The target is a DUF3168 domain-containing protein from Desulfobulbaceae, possibly a single domain of the full protein. The site is mostly strand, with flanking loops and a little helix, and the binder is a 65-residue miniprotein.

Target sequence: MNELLEAVRKALSEGMPEIRDVFIATDEQVLPAGARLPCIGIKDGTIKTRKLTCGVTEKTLQLSIIAWSPQGKDAAQVTGDPTQPGVVQMIRDIEDVLDENMLSIVGMTYAGPVEEAESRLFINKQNKTIQQKIIIFEYERER

Starting binder: GEYLHLTNPEEVFKNYYITFSDKDVENGGSYYVKDKNGKPIARLPAKDFKSALEVFEAAKKIIQQ

Here is the predicted structure of the unmutated complex.
């Protein structure tokens, strides 16, 4: 899992240079102090291990890719403003970087999106509104 | 590093959250107030509000009814 999380972080940081902060997240609703919006968090998910015939092991690993962006000042503006992407566009860009990308990890045989939650609206203690969108990626690795 | 919790600060949102969908194109999208089970209890067309803060205030009134 740690190898996968770091490989995803690196791929997103390099593939999306407009996003200043790409980090390993501990919780969907927790940002590092000083994180610059828009930003991306990568959170570990489920690990399933399946023994195949002859003792071969397959691991299915899921992780959450979390996009955060400031909510535009207009309530109707969810796709971002002219100067920064909204979370919907960020999720599309994340897919473009990660879909079918085996990250040069030995034994990795599958990488793809499996679930996408609806966008959520949050307000922080300073009354700043922040949009969030999460996509679940699945990876399959053998031996 | 220090972390900031991204939580809705008001007690009224303890059991409710707000989602957005861009599918309601005529209204510039819609916000939905959902209970903790994901059931939508209200739809708030985005064009009816000047800001997302107004959406939070409207959602609070609906929940407190």
């Amino acid at each position: 899992m740690n190898e996968l999380l770091e490989a995803v972080r690196k791929a997103l940081s390099e593939g999306m240079p407009e996003i200043r902060d790409v980090f390993i997240a501990t919780d969907e609703q927790v940002l590092p102090a000083g994180a610059r919006l828009p930003c991306i968090g990568i959170k570990d998910g489920t690990i399933k291990t399946r023994k195949l015939t002859c003792g071969v092991t397959e691991k299915t690993l899921q992780l959450s890719i979390i996009a955060w962006s400031p909510q535009g000042k207009d309530a109707a503006q969810v796709t971002g403003d002219p100067t920064q992407p909204g979370v919907v566009q960020m999720i599309r860009d994340i897919e473009d970087v990660l879909d079918e990308n085996m990250l040069s990890i030995v034994g990795m045989t599958y990488a793809g999106p499996v679930e996408e939650a609806e966008s959520r609206l949050f307000i922080n203690k300073q009354n700043k509104t922040i949009q969030q969108k999460i996509i679940i990626f699945e990876y399959e690795r053998e031996r | 590093g220090e972390y900031l919790h991204l939580t809705n600060p008001e007690e009224v949102f303890k059991n409710y959250y707000i989602t957005f969908s861009d599918k309601d194109v005529e209204n510039g999208g819609s916000y939905y107030v959902k209970d903790k089970n994901g059931k939508p209890i209200a739809r708030l067309p985005a064009k009816d509000f000047k800001s997302a803060l107004e959406v939070f205030e409207a959602a609070k009134k609906i929940i407190q009814q």

At the start, the binder's first strand pairs with target Q29 and L31, and its second with target S119 and L121. Its third strand reaches target A75, and its helix rests against the stretch around target L121.

All structures and outcomes here are computed, with each effect drawn from comparing predicted interfaces, and nothing is measured. Each trial mutates the incumbent, the best binder so far, and is judged against it.

## Trial 1: positions 4, 18 and 19

Does L4→F + I18→V + T19→F damage binding to the target? It does; predicted binding suffers badly, and no reliable complex emerges.

In the incumbent, L4 makes a backbone hydrogen bond with target L31. Binder I18 pairs with target L121 and leans on it, while T19 only grazes target E118, S119 and R120. Shortening I18 may weaken its packing, and either new ring may be hard to accommodate, but the mutations cannot be judged separately. The starting design stays.

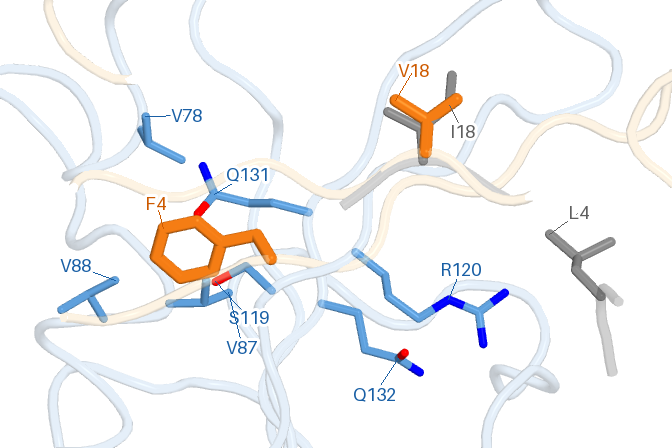
L4→F and I18→V overlaid on the earlier pose, with target V78, V87, V88, S119, R120, Q131 and Q132; in close-ups, old side chains are gray, new ones orange and target residues blue. Here and below, any dashes link polar atoms that lie close in one sampled model; only those that persist from model to model count as bonds in the text.

## Trial 2: position 4

Would dropping L4→A mean missing a better binder? No, it is predicted to bind about the same.

Alanine keeps the backbone hydrogen bond that leucine makes with target L31. Strand pairing uses main-chain atoms, which probably explains why most of this side chain can go. The incumbent is unchanged.

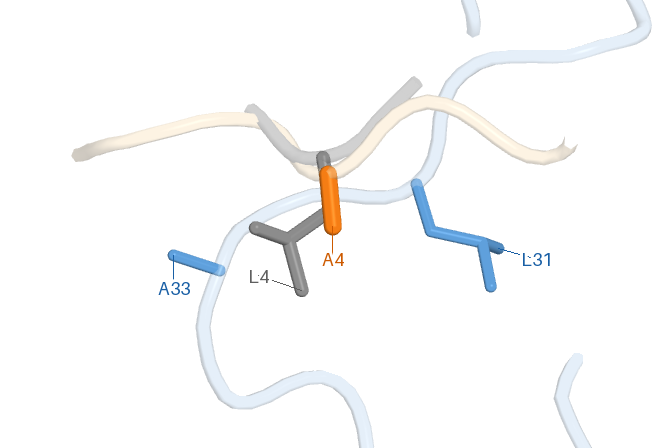
L4→A with target L31 and A33.

## Trial 3: position 7

Is the T7→L variant worse at binding than the incumbent? No, it is predicted to be better.

Threonine, in the loop after the binder's first strand, only brushes target Q29 and I123. Leucine pairs with the backbone of target Q29 and nestles against Q29, L31, W68 and F122. A longer nonpolar side chain seems to suit this largely hydrophobic patch.

Other contacts shift too. Binder H5 and N8 gain backbone bonds with target L31 and I123, respectively, and binder V55 meets target L121. Binder E2 loses its bond to target A33, and Y3 leaves target L31 and P32. T7→L is carried forward.

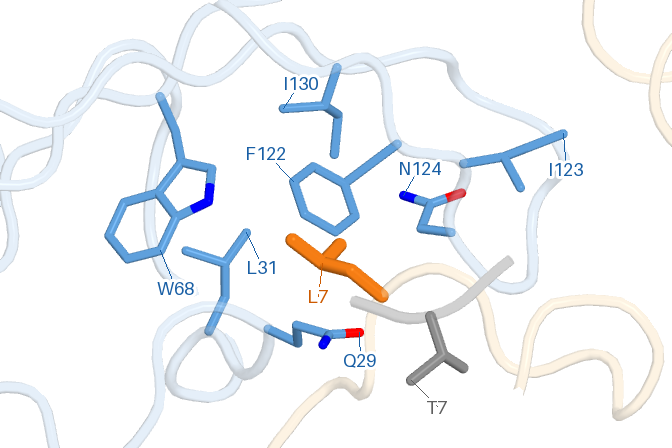
T7→L with target Q29, L31, W68, F122, I123, N124 and I130.

## Trial 4: position 56

Does F56→M harm binding? It doesn't; predicted binding improves.

From the binder's helix, phenylalanine covers target L121, F122, I123 and T129. Methionine touches just L121 and I123, while binder L4 picks up target P32. The contacts alone don't explain the gain, though a flexible nonpolar chain may fit more comfortably than a rigid ring. F56→M joins the incumbent.

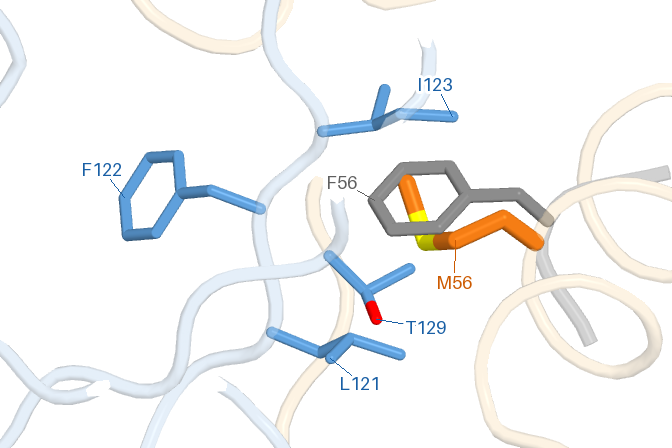
F56→M with target L121, F122, I123 and T129.

## Trial 5: position 7

Would passing over L7→P cost us a better binder? No; predicted binding declines sharply, and the variant cannot be placed with confidence.

The incumbent's leucine pairs with the backbone of target Q29 and lies against Q29, L31 and F122. Proline has no amide hydrogen to donate, restricts the backbone and reaches less far, so it plausibly disrupts both pairing and packing. Leucine stays.

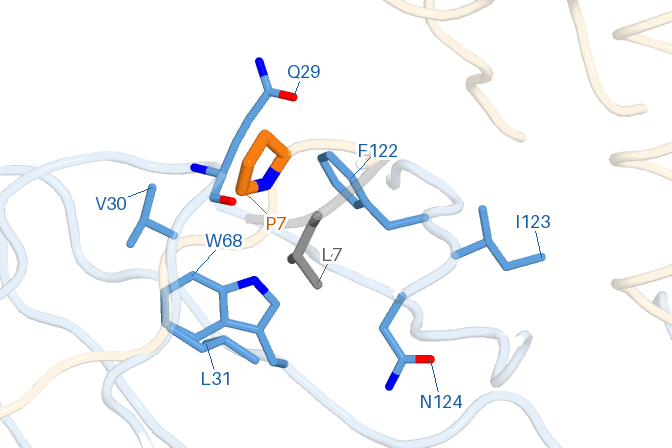
L7→P overlaid on the earlier pose, with target Q29, V30, L31, W68, F122, I123 and N124.

## Trial 6: position 31

Does the Y31→V variant bind less well than the incumbent? Yes, it is predicted to be far worse, with no dependable binding arrangement.

Binder Y31, on the third strand, hydrogen-bonds to the backbone of target A75 and rests on A75 and L121. Valine is short and has no hydroxyl, so it probably can neither make that bond nor span the gap. Tyrosine is retained.

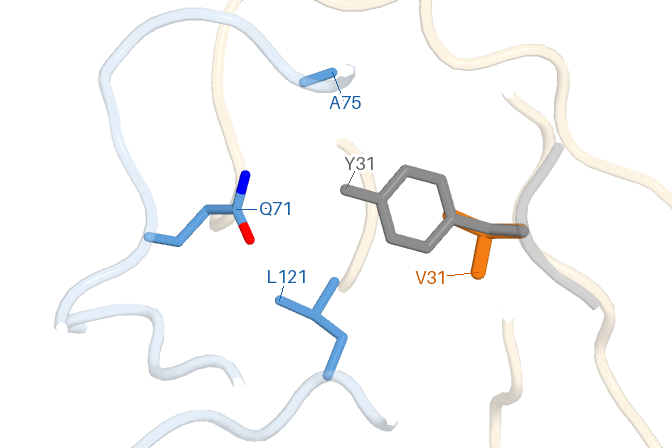
Y31→V overlaid on the earlier pose, with target Q71, A75 and L121.

## Trial 7: positions 2, 28 and 52

Is binding damaged by E2→K + G28→A + A52→L? It is; the prediction is much poorer and yields no trustworthy complex.

Binder E2 and G28 are loop residues at the fringe, near target P32 and A33 and target A76, respectively. Binder A52, in the helix, sits against target Q71, L121 and T129. Leucine might overfill that space, but the charge reversal or the loss of glycine's flexibility could also matter. None is kept.

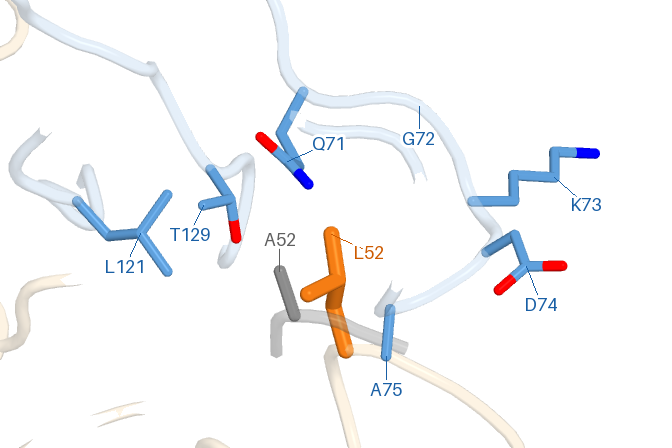
A52→L with target Q71, G72, K73, D74, A75, L121 and T129.

## Trial 8: positions 4, 6 and 20

If we set aside L4→E + L6→K + F20→W, do we miss a better binder? No, predicted binding is about level.

On the binder's first strand, glutamate keeps L4's contact with target V30 but loses P32, and lysine gives up L6's packing against target Q29. On the second, tryptophan preserves F20's contact with target V78 and its backbone bond with S119, and adds packing against S119. Gains and losses may cancel, or each may be small. The incumbent stands.

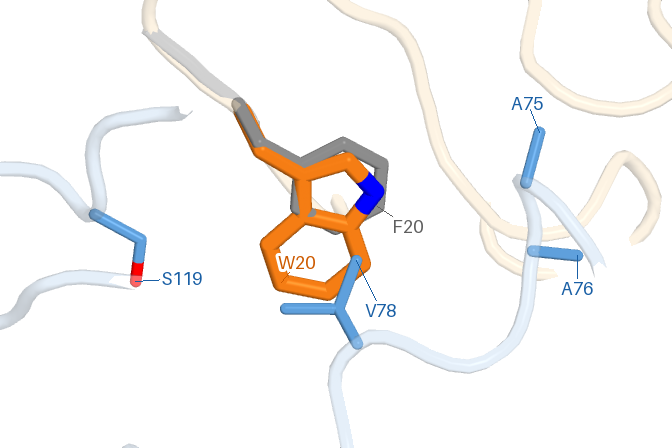
F20→W with target A75, A76, V78 and S119.

## Trial 9: position 20

Is the F20→E variant a weaker binder than the incumbent? Yes, it is predicted to be worse.

Glutamate keeps phenylalanine's contact with target V78 and backbone bond with S119. It adds packing against target S119 and L121 and a hydrogen bond to Q131. Elsewhere, binder Y31 gains a bond to target Q71, and binder L6 leaves target Q29.

More contacts need not make a better interface. Stripping water from a charged group beside nonpolar residues probably costs more than the new bonds repay. The mutation is discarded.

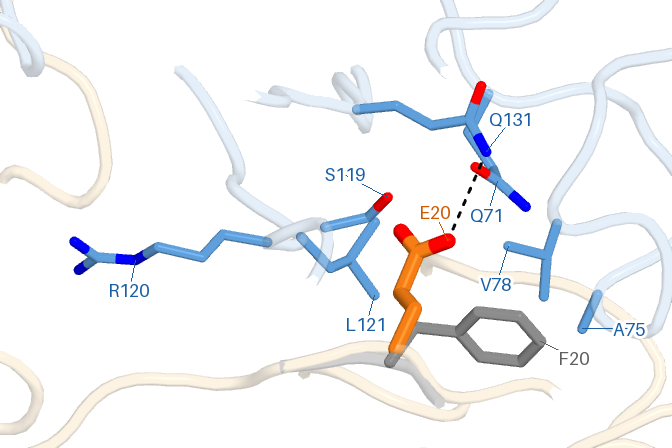
F20→E with target Q71, A75, V78, S119, R120, L121 and Q131.

## Trial 10: positions 4, 18 and 49

Does L4→F + I18→T + F49→Y hurt binding? It does; predicted binding falls steeply, leaving no credible pose.

In the incumbent, L4 contacts target V30 and P32, I18 pairs with and covers target L121, and loop residue F49 skims target A75. Threonine would put a polar group beside a hydrophobic partner. However, this trial and trial 1 both combine L4→F with a smaller residue at 18, so neither isolates the cause. Nothing is carried forward.

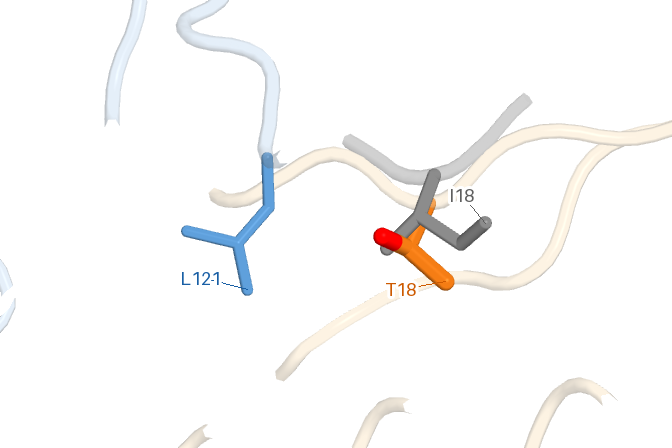
I18→T with target L121.

## Trial 11: positions 3, 5 and 20

Would leaving out Y3→N + H5→M + F20→W mean missing a better binder? Yes; it is predicted to bind better.

Asparagine keeps Y3's backbone bond with target A33. Methionine keeps H5's backbone bond with target L31, and trades contact with A33 for L31 and N124. Tryptophan again adds packing against target S119. Binder L6 moves from target Q29 to V30, L7 gains a further bond to target Q29, and L4 loses target P32.

Extra nonpolar coverage may help, but no single mutation can take the credit. All three enter the incumbent.

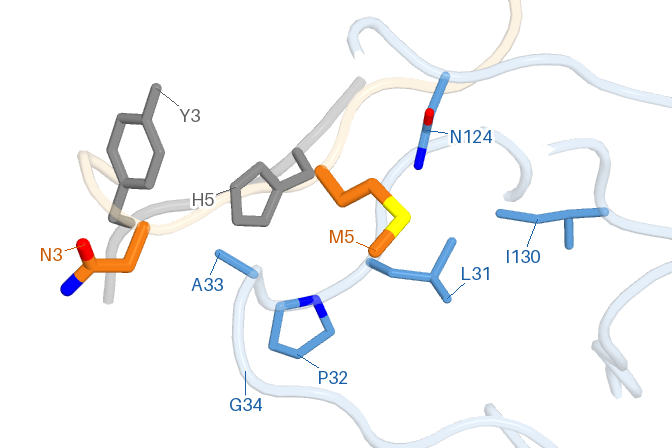
H5→M and Y3→N with target L31, P32, A33, G34, N124 and I130.

## Trial 12: position 6

Does the L6→K variant bind worse than the incumbent? No, the two are predicted to be roughly equivalent.

Leucine rests on target V30, whereas lysine makes only glancing contact with target Q29, V30, I123 and N124. Binder P9 gains target N124, and L7 loses its extra bond to target Q29. Position 6 seems exposed enough to tolerate a charge, consistent with trial 8. Leucine remains.

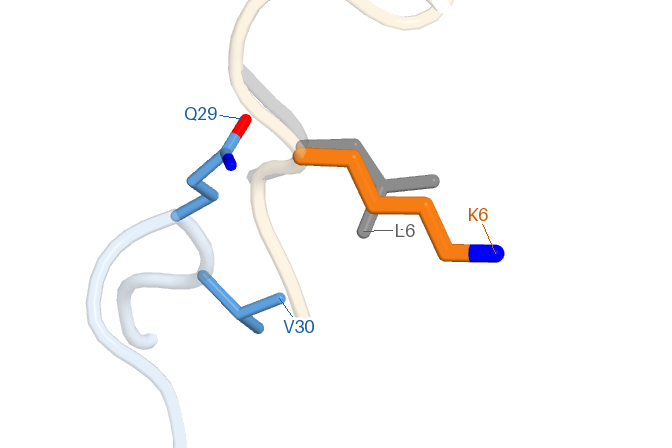
L6→K with target Q29 and V30.

## Trial 13: position 49

Does F49→W weaken binding? It doesn't; predicted binding holds about steady.

Phenylalanine hardly reaches target D74 and A75, and tryptophan merely brushes A75. Again binder P9 gains target N124, and L7 loses its extra bond to target Q29. A larger ring apparently offers little where it finds no surface to cover. The incumbent is unchanged.

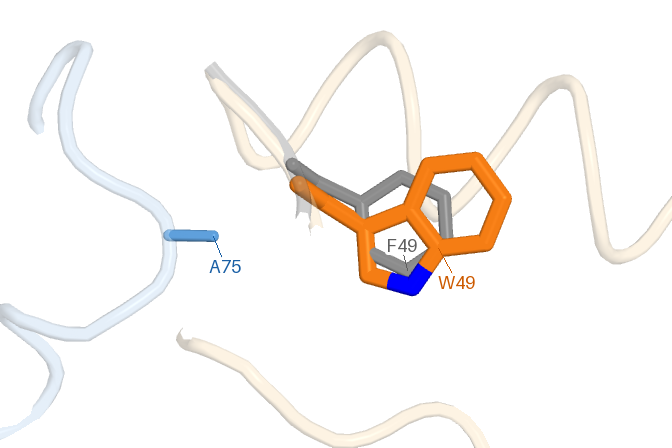
F49→W with target A75.

## Trial 14: position 46

Would discarding A46→F lose us a better binder? Yes; its predicted binding is stronger.

Alanine, in a binder loop, contacts target A76. Phenylalanine extends to V78 as well. Binder W20 now reaches target V87 and V88, and binder K50 forms a backbone bond with target A75, although binder F13 loses contact with target I123. The new ring appears to complete a hydrophobic cluster with W20 around target V78. A46→F is carried forward.

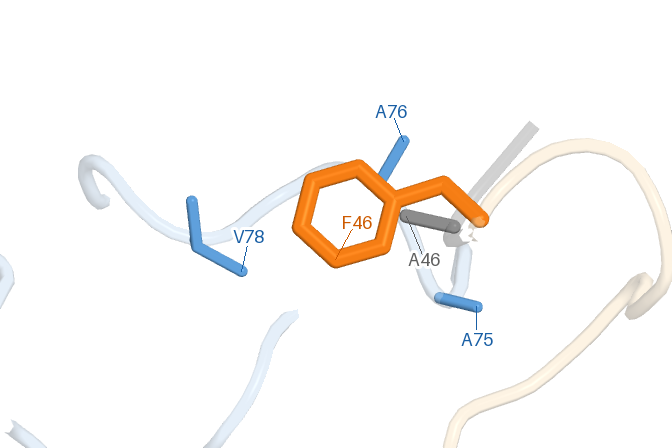
A46→F with target A75, A76 and V78.

## Trial 15: position 19

Is the T19→R variant a poorer binder than the incumbent? Yes, it is predicted to be far poorer, with no convincing complex.

Binder T19 lies against target E118, between the strand-pairing residues I18 and W20. Arginine might seem a natural partner for glutamate, but target R120 is also close, and binder K34 forms a salt bridge with E118 in the starting design. Crowding, repulsion or the loss of strand-favoring threonine could be responsible; the contacts don't settle it. Threonine stays.

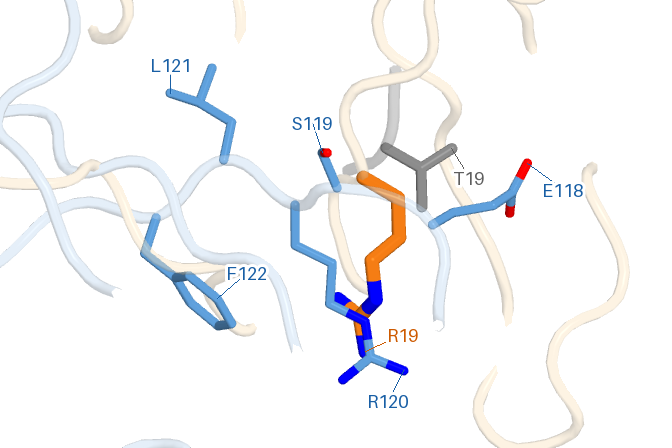
T19→R overlaid on the earlier pose, with target E118, S119, R120, L121 and F122.

## Trial 16: positions 4, 13 and 31

Does L4→V + F13→W + Y31→E impair binding? It does; predicted binding suffers greatly, and no pose is reliable.

In the incumbent, L4 touches target V30, loop residue F13 grazes target I123, and Y31 bonds to target A75 while covering A75 and L121. Losing the tyrosine is the likeliest cause, given trial 6, though the other mutations may contribute. The variant is not kept.

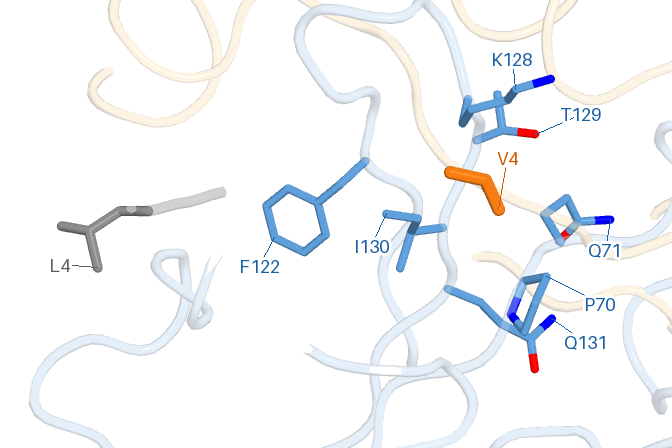
L4→V overlaid on the earlier pose, with target P70, Q71, F122, K128, T129, I130 and Q131.

## What the target wants

The best design comes from trial 14 and carries Y3→N + H5→M + T7→L + F20→W + A46→F + F56→M. It is predicted to bind far better than the start, with a confidently modelled interface.

Final binder: GENLMLLNPEEVFKNYYITWSDKDVENGGSYYVKDKNGKPIARLPFKDFKSALEVMEAAKKIIQQ

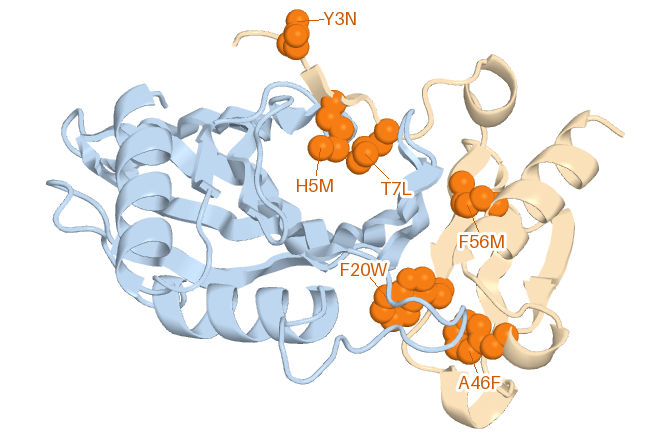
The final complex, with the target pale blue, the binder pale orange and side chains that differ from the start as orange spheres.

The predictions favor backbone pairing along two stretches: binder N3, M5 and L7 with target A33, L31 and Q29, and binder N8, I18 and W20 with target I123, L121 and S119.

Around this frame they favor well-fitted nonpolar side chains. Leucine at binder position 7 covers target L31, W68 and F122, aromatic rings at 20 and 46 enclose target V78, and methionine at 56 meets target L121 and I123. Tyrosine at 31 supplies both packing and a hydrogen bond to target A75. Keeping binder I18 and a small residue at 52 is prudent, although neither position is tested alone.

There is more freedom at binder positions 4, 6 and 49, where alanine, lysine and tryptophan, respectively, leave predicted binding about the same. The predictions argue against proline at 7, arginine at 19, glutamate at 20 and giving up the tyrosine at 31.